The target was a sensory transduction regulator from Halobacteriales.

Target sequence: MREEQGSETKEALVSAFAEFGGENLRDIWLFDQSDFEMLYLRDDVADKLEEIDVSKFVDNERFGFVTRDTYDQLYYASYRYTVRGFDDFEQFRMFFADDERNVGVFASLDLKSGGHDYESLFQHVTDIASGYDVPTVAVAETDQ

Starting minibinder sequence: RKKMTKKERIKTAKHMIGNIKRAIRYEEIYVERYGKDDPGYEAFYQSMLETIEEVMGLLRFVLNQ

Backbone model:
């Protein structure tokens, strides 16, 4: 029920990232202030992540809510996206918001000769988001 | 270019102070979940400091407008 809200948006996001990254697309994660959800994970990356607590990576990405909100207060600019470069991959991060929700997405991509055109990715994802509801992070809590 | 009024400047400054508190709150939650002896804590703490420093820089910019 609640997990189904925004599922069309999630599928469209996955398709957009997959079209952009092709074989270079490593993973896609959706997150809000409390929870996170895996939208895509490439098999070889899954093997590497078995020893890593992804929640700690997401906790670090949540600082982006603070910086995005702060830049949006500067009246002359609006936040768009962040790219981080690492030894063997890059990470792209952006946010979606409406009156009720504030949600982030990040994805990692293998390095590409000539670089990735993240501006085009941002524009494409933004166009998709304008046609759908802001996605809801699926809550997978165990009430045990 | 359009300058902020004193009232707008105060409102924006209050909002940015709230953002600093939010970054600190994230550190408190991290410690509550994992403890300060968690191997990732030092990197997380530095991310918080960098975030706060960035907000403070922008706050100084706003206050000098």
């Amino acid at each position: 029920m609640r997990e189904e809200q925004g599922s069309e948006t999630k599928e469209a996001l996955v398709s957009a990232f997959a079209e952009f990254g092709g074989e270079n697309l490593r993973d896609i994660w959706l997150f809000d202030q409390s929870d996170f959800e895996m939208l895509y994970l490439r098999d070889d990356v899954a093997d590497k992540l078995e020893e890593i607590d992804v929640s700690k990576f997401v906790d670090n990405e949540r600082f982006g809510f603070v910086t995005r909100d702060t830049y949006d207060q500067l009246y002359y600019a609006s936040y768009r996206y962040t790219v981080r470069g690492f030894d063997d991959f890059e990470q792209f991060r952006m946010f979606f918001a409406d009156d009720e929700r504030n949600v982030g997405v990040f994805a990692s991509l293998d390095l590409k000769s000539g670089g990735h055109d993240y501006e085009s990715l941002f524009q494409h994802v933004t166009d998709i988001a304008s046609g759908y509801d802001v996605p809801t992070v699926a809550v997978a809590e165990t009430d045990q | 270019r359009k300058k902020m009024t004193k009232k707008e400047r105060i409102k924006t400054a209050k909002h940015m102070i709230g953002n600093i508190k939010r970054a600190i709150r994230y550190e408190e939650i991290y410690v509550e979940r994992y403890g300060k002896d968690d191997p990732g804590y030092e990197a997380f703490y530095q991310s918080m400091l960098e975030t706060i420093e960035e907000v403070m820089g922008l706050l100084r910019f706003v206050l000098n407008q």

Every structure and every effect on binding described here came from a computational prediction, and none was measured.

## Round 1: F44R and S47E

Both mutations fell in the binder's second helix. Phe44 had rested against the target's Asp59, Asn60 and Phe63, while Ser47 had hydrogen-bonded to that asparagine and touched the same phenylalanine. Modeling suggested that, upon these mutations, the binder lost much of its affinity for the target.

No reliable bound arrangement emerged, so the new contacts were unknown. Charged side chains were probably costly to bury beside an aromatic ring. The starting design remained the parent sequence, the best so far and the basis for further mutations.

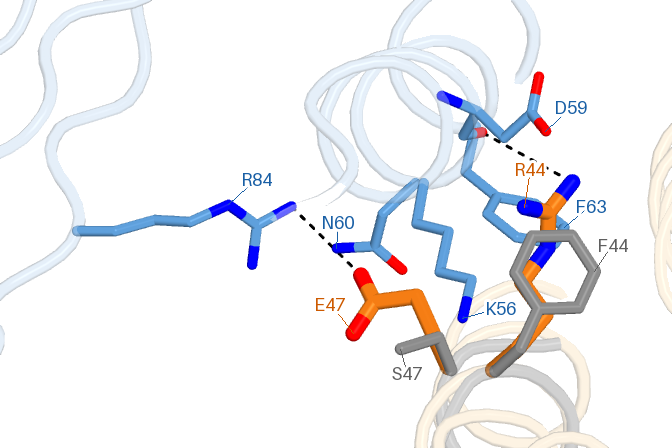
F44R and S47E near target Asp59, Asn60 and Phe63, with old side chains in gray, new ones in orange and target residues in blue. Throughout, dashed lines are the polar contacts of just the one model drawn; a bond that most other predictions lack is treated as absent in the text.

## Round 2: Y26T and Y30E

In the binder's first helix, Tyr26 had hydrogen-bonded to target Gln33 and leaned on Arg62 and Phe63. Binder Tyr30 had only grazed target Lys56 and Asp59. If these mutations were made, the prediction ran, the binder would bind the target worse.

The binder could not be placed with confidence. Threonine may have been too short to cover the same surface, and target Asp59 may have repelled the glutamate. Neither mutation was kept.

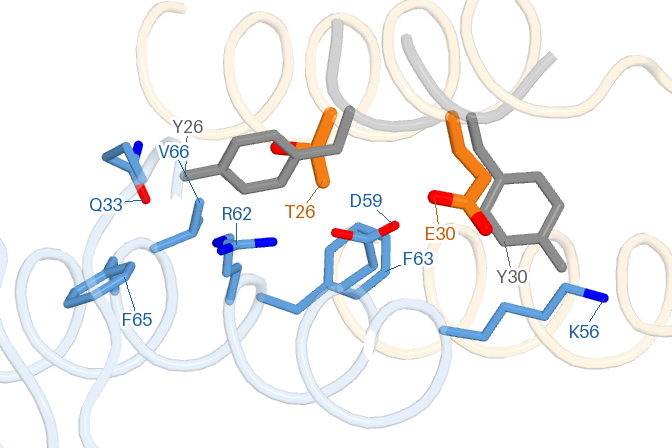
Y26T and Y30E near target Gln33, Lys56, Asp59, Arg62 and Phe63.

## Round 3: R22V and F44V

Binder Arg22, in the first helix, had touched target Val66 and hydrogen-bonded to the backbone of Phe65. Binder Phe44 had covered target Asp59, Asn60 and Phe63. This variant's predicted binding was weaker than that of the parent sequence, and it was dropped.

The modeled complex was too uncertain to interpret. Valine is short and a relatively poor helix former, so either mutation could have cost reach or helix stability.

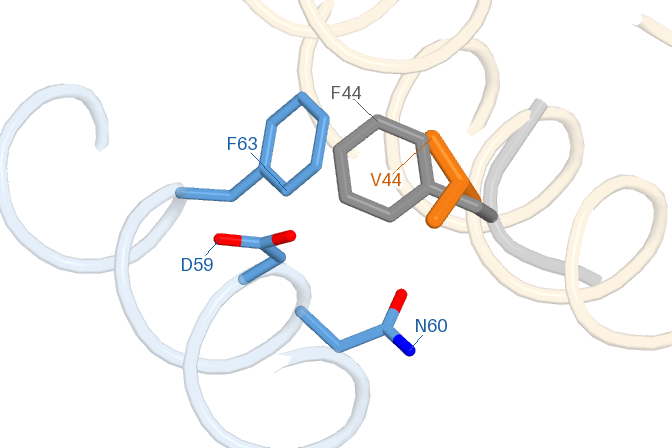
F44V beside target Asp59, Asn60 and Phe63.

## Round 4: N19D and Q65V

Asn19, in the binder's first helix, had touched target Val66 and hydrogen-bonded to Asp69 and Thr70. The binder's last residue, Gln65, had brushed target Tyr75. Modeling indicated that the mutated binder roughly retained its affinity.

Asp19 kept the bond to target Thr70 but brought a like charge near Asp69, and Val65 made no lasting contact. A new salt bridge from binder Arg22 to target Asp69 may have offset the repulsion. The parent sequence stayed unchanged.

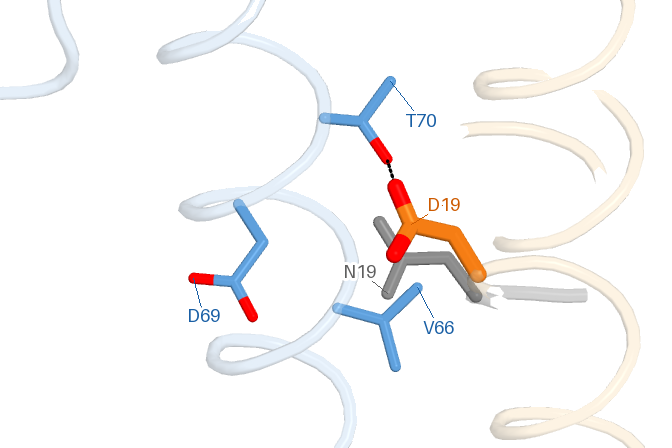
N19D beside target Val66, Asp69 and Thr70.

## Round 5: T12A and L58V

Binder Thr12, in the first helix, had scarcely reached target Gln73. Leu58, in the binder's second helix, had sat among target Thr70, Tyr71 and Leu74. With both mutations made, the binder was expected to bind better.

Ala12 had no stable contact, while Val58 kept leucine's partners. Binder Glu54 moved its hydrogen bond from target Tyr71 to Thr67, and binder Phe61 reached target Leu74. Smaller side chains may have let the helices settle more snugly, though neither mutation was tested alone. Both entered the parent sequence.

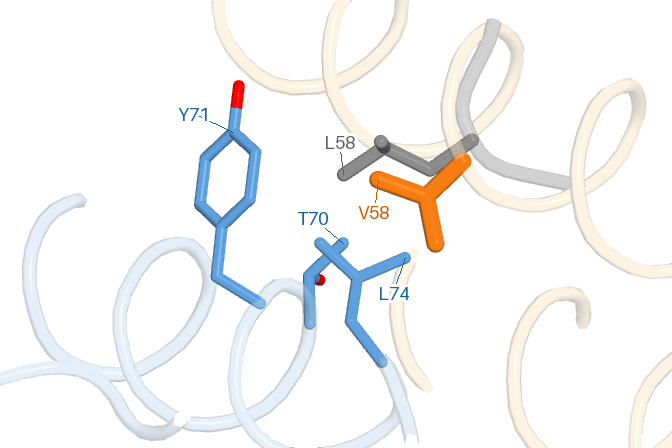
L58V among target Thr70, Tyr71 and Leu74.

## Round 6: G40F and F61W

These positions lay at opposite ends of the binder's second helix. Gly40 had made no persistent contact, and Phe61 had lain against target Leu74 and Tyr76. For this variant, computed binding was stronger than that of the parent sequence.

Phe40 reached target Lys56, Phe57 and Asn60, and Trp61 presented a larger ring system to the same partners as before. Both plausibly buried more nonpolar surface, and replacing flexible glycine may also have steadied the helix. Both were carried forward.

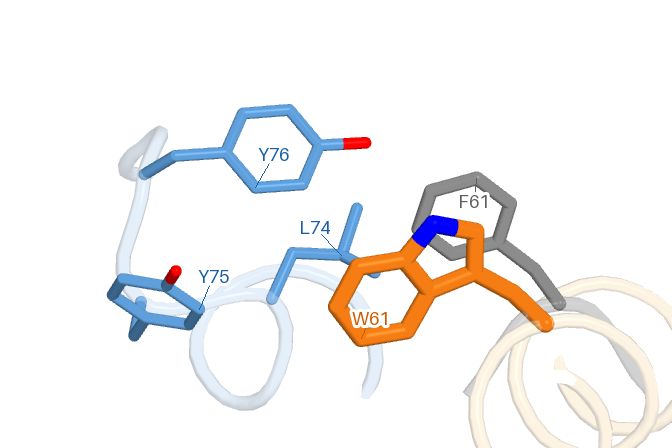
F61W beside target Leu74, Tyr75 and Tyr76.

## Round 7: T51S and W61F

Thr51, midway along the binder's second helix, had touched target Phe63 and Val66, while binder Trp61 had covered target Leu74 and Tyr76. Modeling suggested that, upon shrinking both side chains, the binder lost affinity.

Ser51, lacking threonine's methyl group, no longer reached target Val66, and Phe61 met the same residues with a smaller ring. Binder His15 and Asn19 also lost their hydrogen bonds to target Asp69. Thinner packing at either position could have explained the loss, and the pair was discarded.

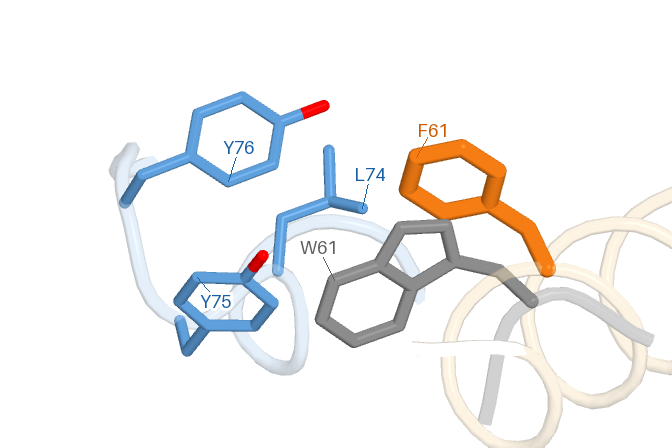
W61F beside target Leu74, Tyr75 and Tyr76.

## Round 8: S47I and V58H

Binder Ser47 had hydrogen-bonded to target Asn60 and touched Phe63, and binder Val58 had nestled among target Thr70, Tyr71 and Leu74. If both were replaced in this way, the binder was predicted to bind far worse.

Ile47 touched the same residues but could not form the hydrogen bond. His58 kept valine's neighbors and even bonded to target Tyr76, yet its polar ring may have fitted poorly in a largely nonpolar site. The parent sequence was retained.

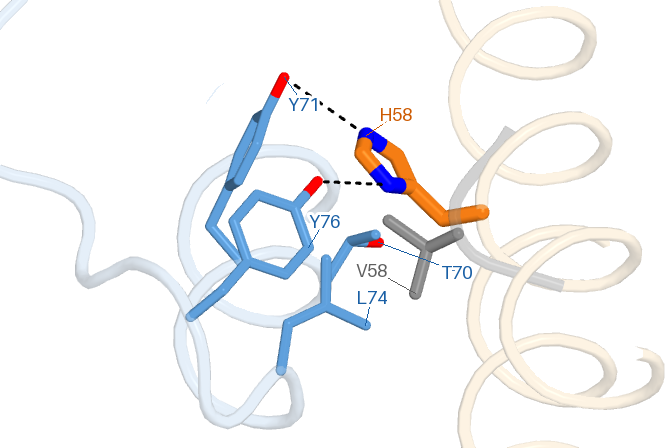
V58H among target Thr70, Tyr71, Leu74 and Tyr76.

## Round 9: H15T and Y30F

In the binder's first helix, His15 had hydrogen-bonded to target Asp69 and touched Gln73, while binder Tyr30 now rested on target Lys56. This variant's modeled binding was stronger than that of the parent sequence.

Thr15 touched only target Gln73, Phe30 stayed on target Lys56, and binder Asn19 lost its bond to target Asp69. These contacts did not explain the gain. Both mutations were adopted.

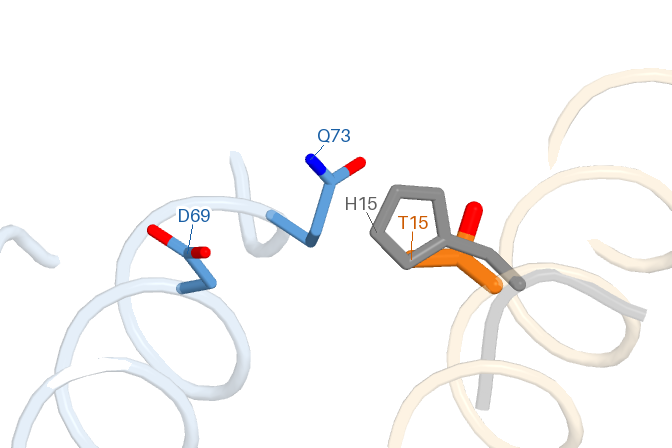
H15T near target Asp69 and Gln73.

## Round 10: N19H and F40P

Binder Asn19 had touched target Val66 and bonded to Thr70, and binder Phe40 had covered target Lys56, Phe57 and Asn60. According to the modeling, the binder lost affinity upon these mutations.

His19 still touched both neighbors but shifted its hydrogen bond to target Gln73, while Pro40 made no consistent contact. Losing the aromatic packing was a plausible cause, and proline, which lacks a backbone amide hydrogen, may have altered the helix. Neither mutation was kept.

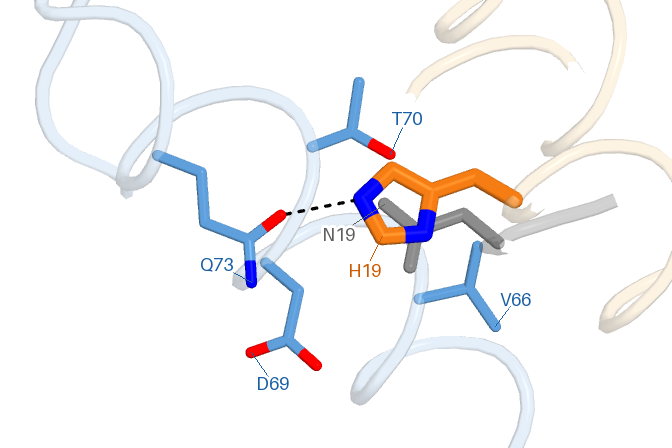
N19H near target Val66, Asp69, Thr70 and Gln73.

## Round 11: A23P and E54F

Ala23, in the binder's first helix, had touched target Phe63, and Glu54, in its second, had hydrogen-bonded to target Thr67. With these mutations made, the binder was expected to bind worse.

Pro23 met target Phe63 and Val66. Binder Phe54 lay against target Thr67, Tyr71 and Thr70 without the hydrogen bond, and binder Val58 lost touch with Tyr71. A mid-helix proline probably strained the backbone, and the new ring may have displaced its neighbors. The parent sequence stood.

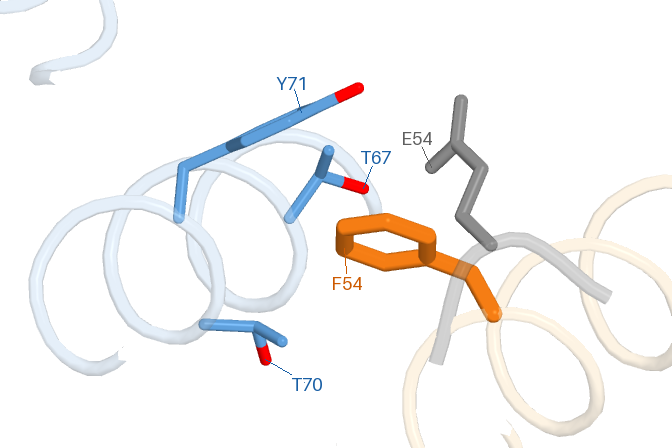
E54F beside target Thr67, Thr70 and Tyr71.

## Round 12: M16L and S47T

Met16, in the binder's first helix, had touched target Thr70, while binder Ser47 had bonded to target Asn60 and met Phe63. Predicted binding for this variant was stronger than that of the parent sequence.

Leu16 reached both Thr70 and Gln73 of the target. Binder Thr47 kept serine's contacts and added packing against target Asn60. Unlike isoleucine, threonine offered extra bulk while preserving the hydroxyl, which probably suited this partly polar spot, although leucine may have contributed as well. Both joined the parent sequence.

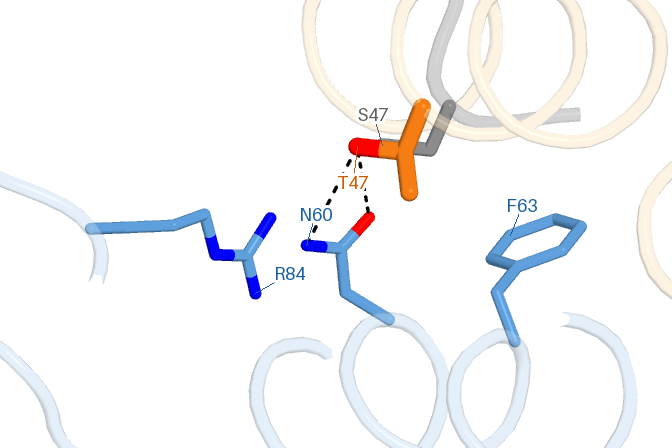
S47T near target Asn60, Phe63 and Arg84.

## Round 13: Y26I and E54H

Binder Tyr26 had bonded to target Gln33 and lain across Arg62 and Phe63. Binder Glu54 had bonded to target Thr67 and touched Tyr71. Modeling suggested that these mutations cost the binder affinity.

Ile26 retained only target Phe63. Binder His54 touched target Thr67, Thr70 and Tyr71 without a hydrogen bond, and binder Val58 again lost Tyr71. Shorter reach at position 26, a ring at 54, or both may have been responsible. The variant was set aside.

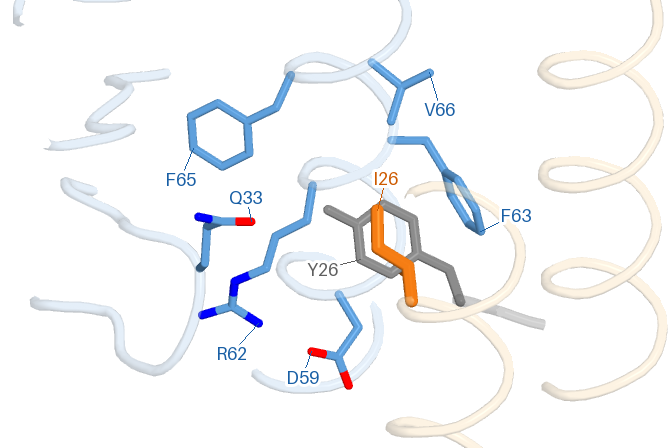
Y26I near target Gln33, Arg62 and Phe63.

## Round 14: T15E and F44I

Binder Thr15 had touched target Gln73, and binder Phe44 had spanned target Asp59, Asn60 and Phe63. If both mutations were made, the binder was predicted to bind about equally well.

Glu15 added a hydrogen bond to target Gln73, and Ile44 preserved phenylalanine's partners. A bulky aliphatic residue could apparently serve at position 44, unless the new bond masked a loss. The parent sequence was left as it was.

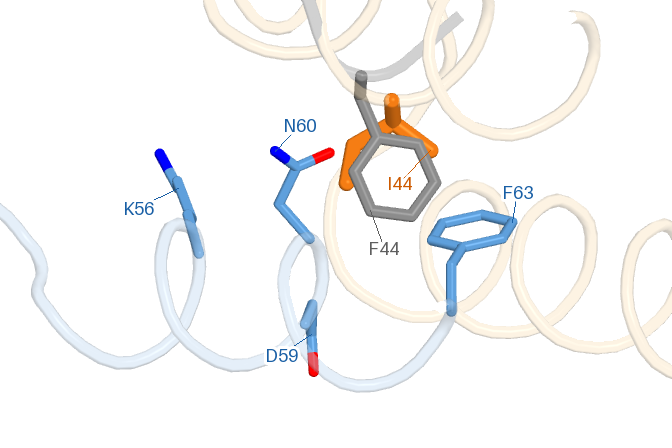
F44I near target Lys56, Asp59, Asn60 and Phe63.

## Round 15: F30H and F44M

Binder Phe30 had leaned on target Lys56, with binder Phe44 again over target Asp59, Asn60 and Phe63. This variant's computed binding was far weaker than that of the parent sequence.

His30 stayed on the lysine and bonded to target Asp59, but Met44 held only target Phe63. Flexible methionine perhaps filled the site less well than phenylalanine or isoleucine, though burying a polar histidine could also have been costly. Both were rejected.

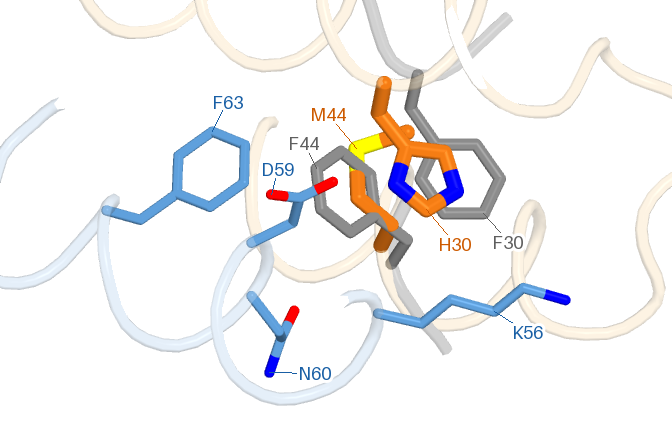
F44M and F30H near target Lys56, Asp59, Asn60 and Phe63.

## Round 16: R22K and R33N

In the binder's first helix, Arg22 had touched target Val66 and formed a salt bridge with Asp69, while binder Arg33 had paired with target Asp59. Modeling suggested that, upon these mutations, the binder kept about the same affinity.

Lys22 preserved its salt bridge but left the valine, and Asn33 had no lasting contact. The bridge to target Asp59 seemed to add little, as is common when water competes for charged groups. The parent sequence did not change.

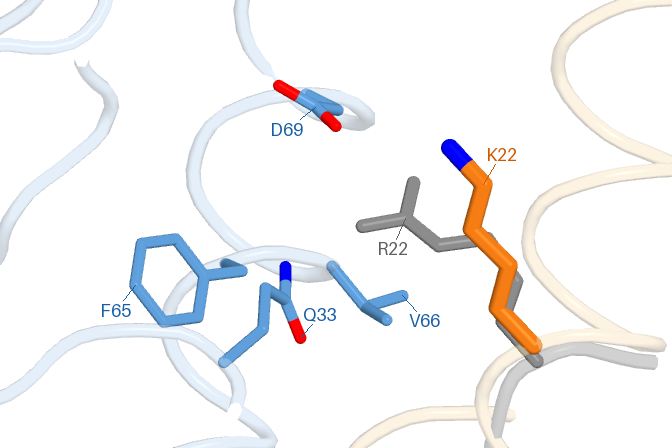
R22K near target Phe65, Val66 and Asp69.

## Round 17: Y26M and F40W

Binder Tyr26 had engaged target Gln33, Arg62 and Phe63, and binder Phe40 had lain on target Lys56, Phe57 and Asn60. With both mutations made, the binder was expected to bind about as well as before.

Met26 lost the hydrogen bond to target Gln33 but, unlike isoleucine, still reached Arg62 as well as Phe63, suggesting that coverage mattered more than the bond. Binder Trp40 touched target Ile52, Lys56 and Phe57. Neither mutation was carried forward.

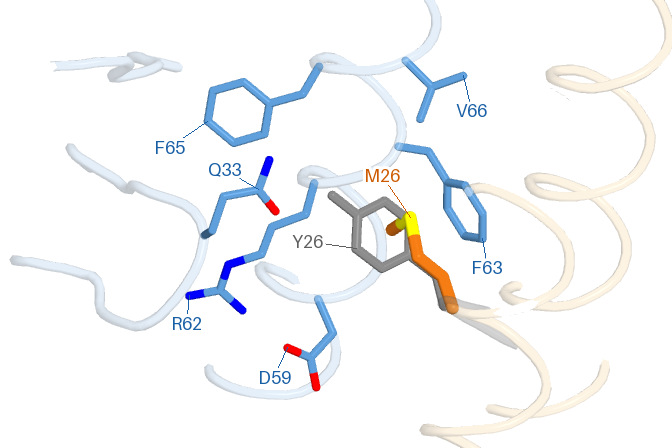
Y26M near target Gln33, Arg62 and Phe63.

## The final design

The best design was the parent sequence from round 12, carrying T12A, H15T, M16L, Y30F, G40F, S47T, L58V and F61W. Its predicted binding was far better than that of the starting design.

Final sequence: RKKMTKKERIKAAKTLIGNIKRAIRYEEIFVERYGKDDPFYEAFYQTMLETIEEVMGVLRWVLNQ

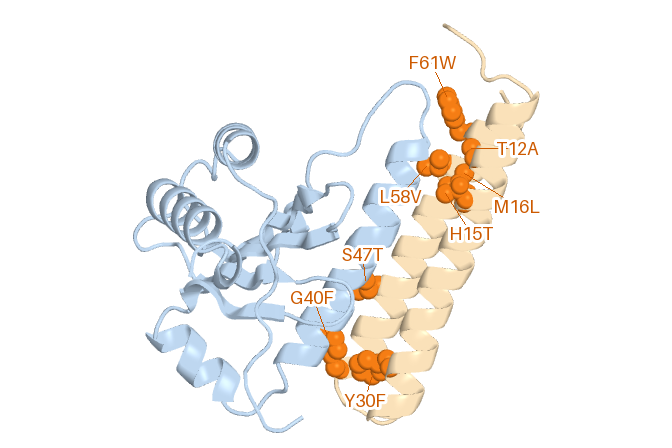
The final complex, with the target in pale blue, the binder in pale orange and side chains that differ from the start as orange spheres.

Because mutations came in pairs, the preferences at each position remained inferences. The predictions favored a mostly nonpolar binder face, with Ala23, Tyr26, Phe44, Thr47, Met48 and Thr51 surrounding target Phe63. Within that group, they favored phenylalanine or isoleucine at 44, a long side chain such as tyrosine or methionine at 26, and threonine at 47 and 51.

On one flank, they favored aromatic residues at binder positions 30 and 40, against target Lys56. On the other, they favored binder Leu16 and Val58 around target Thr70, binder Trp61 over target Leu74 and Tyr76, and binder Glu54 bonded to target Thr67. Binder positions 15, 22 and 33 tolerated other polar residues.

The predictions disfavored designs with charges at binder positions 44 and 47, valine or methionine at 44, isoleucine at 47, short branched residues at 26, rings at 54, histidine at 19, 30 or 58, or proline in either helix. Across the rounds, continuous packing appeared a better guide to predicted affinity than an added hydrogen bond.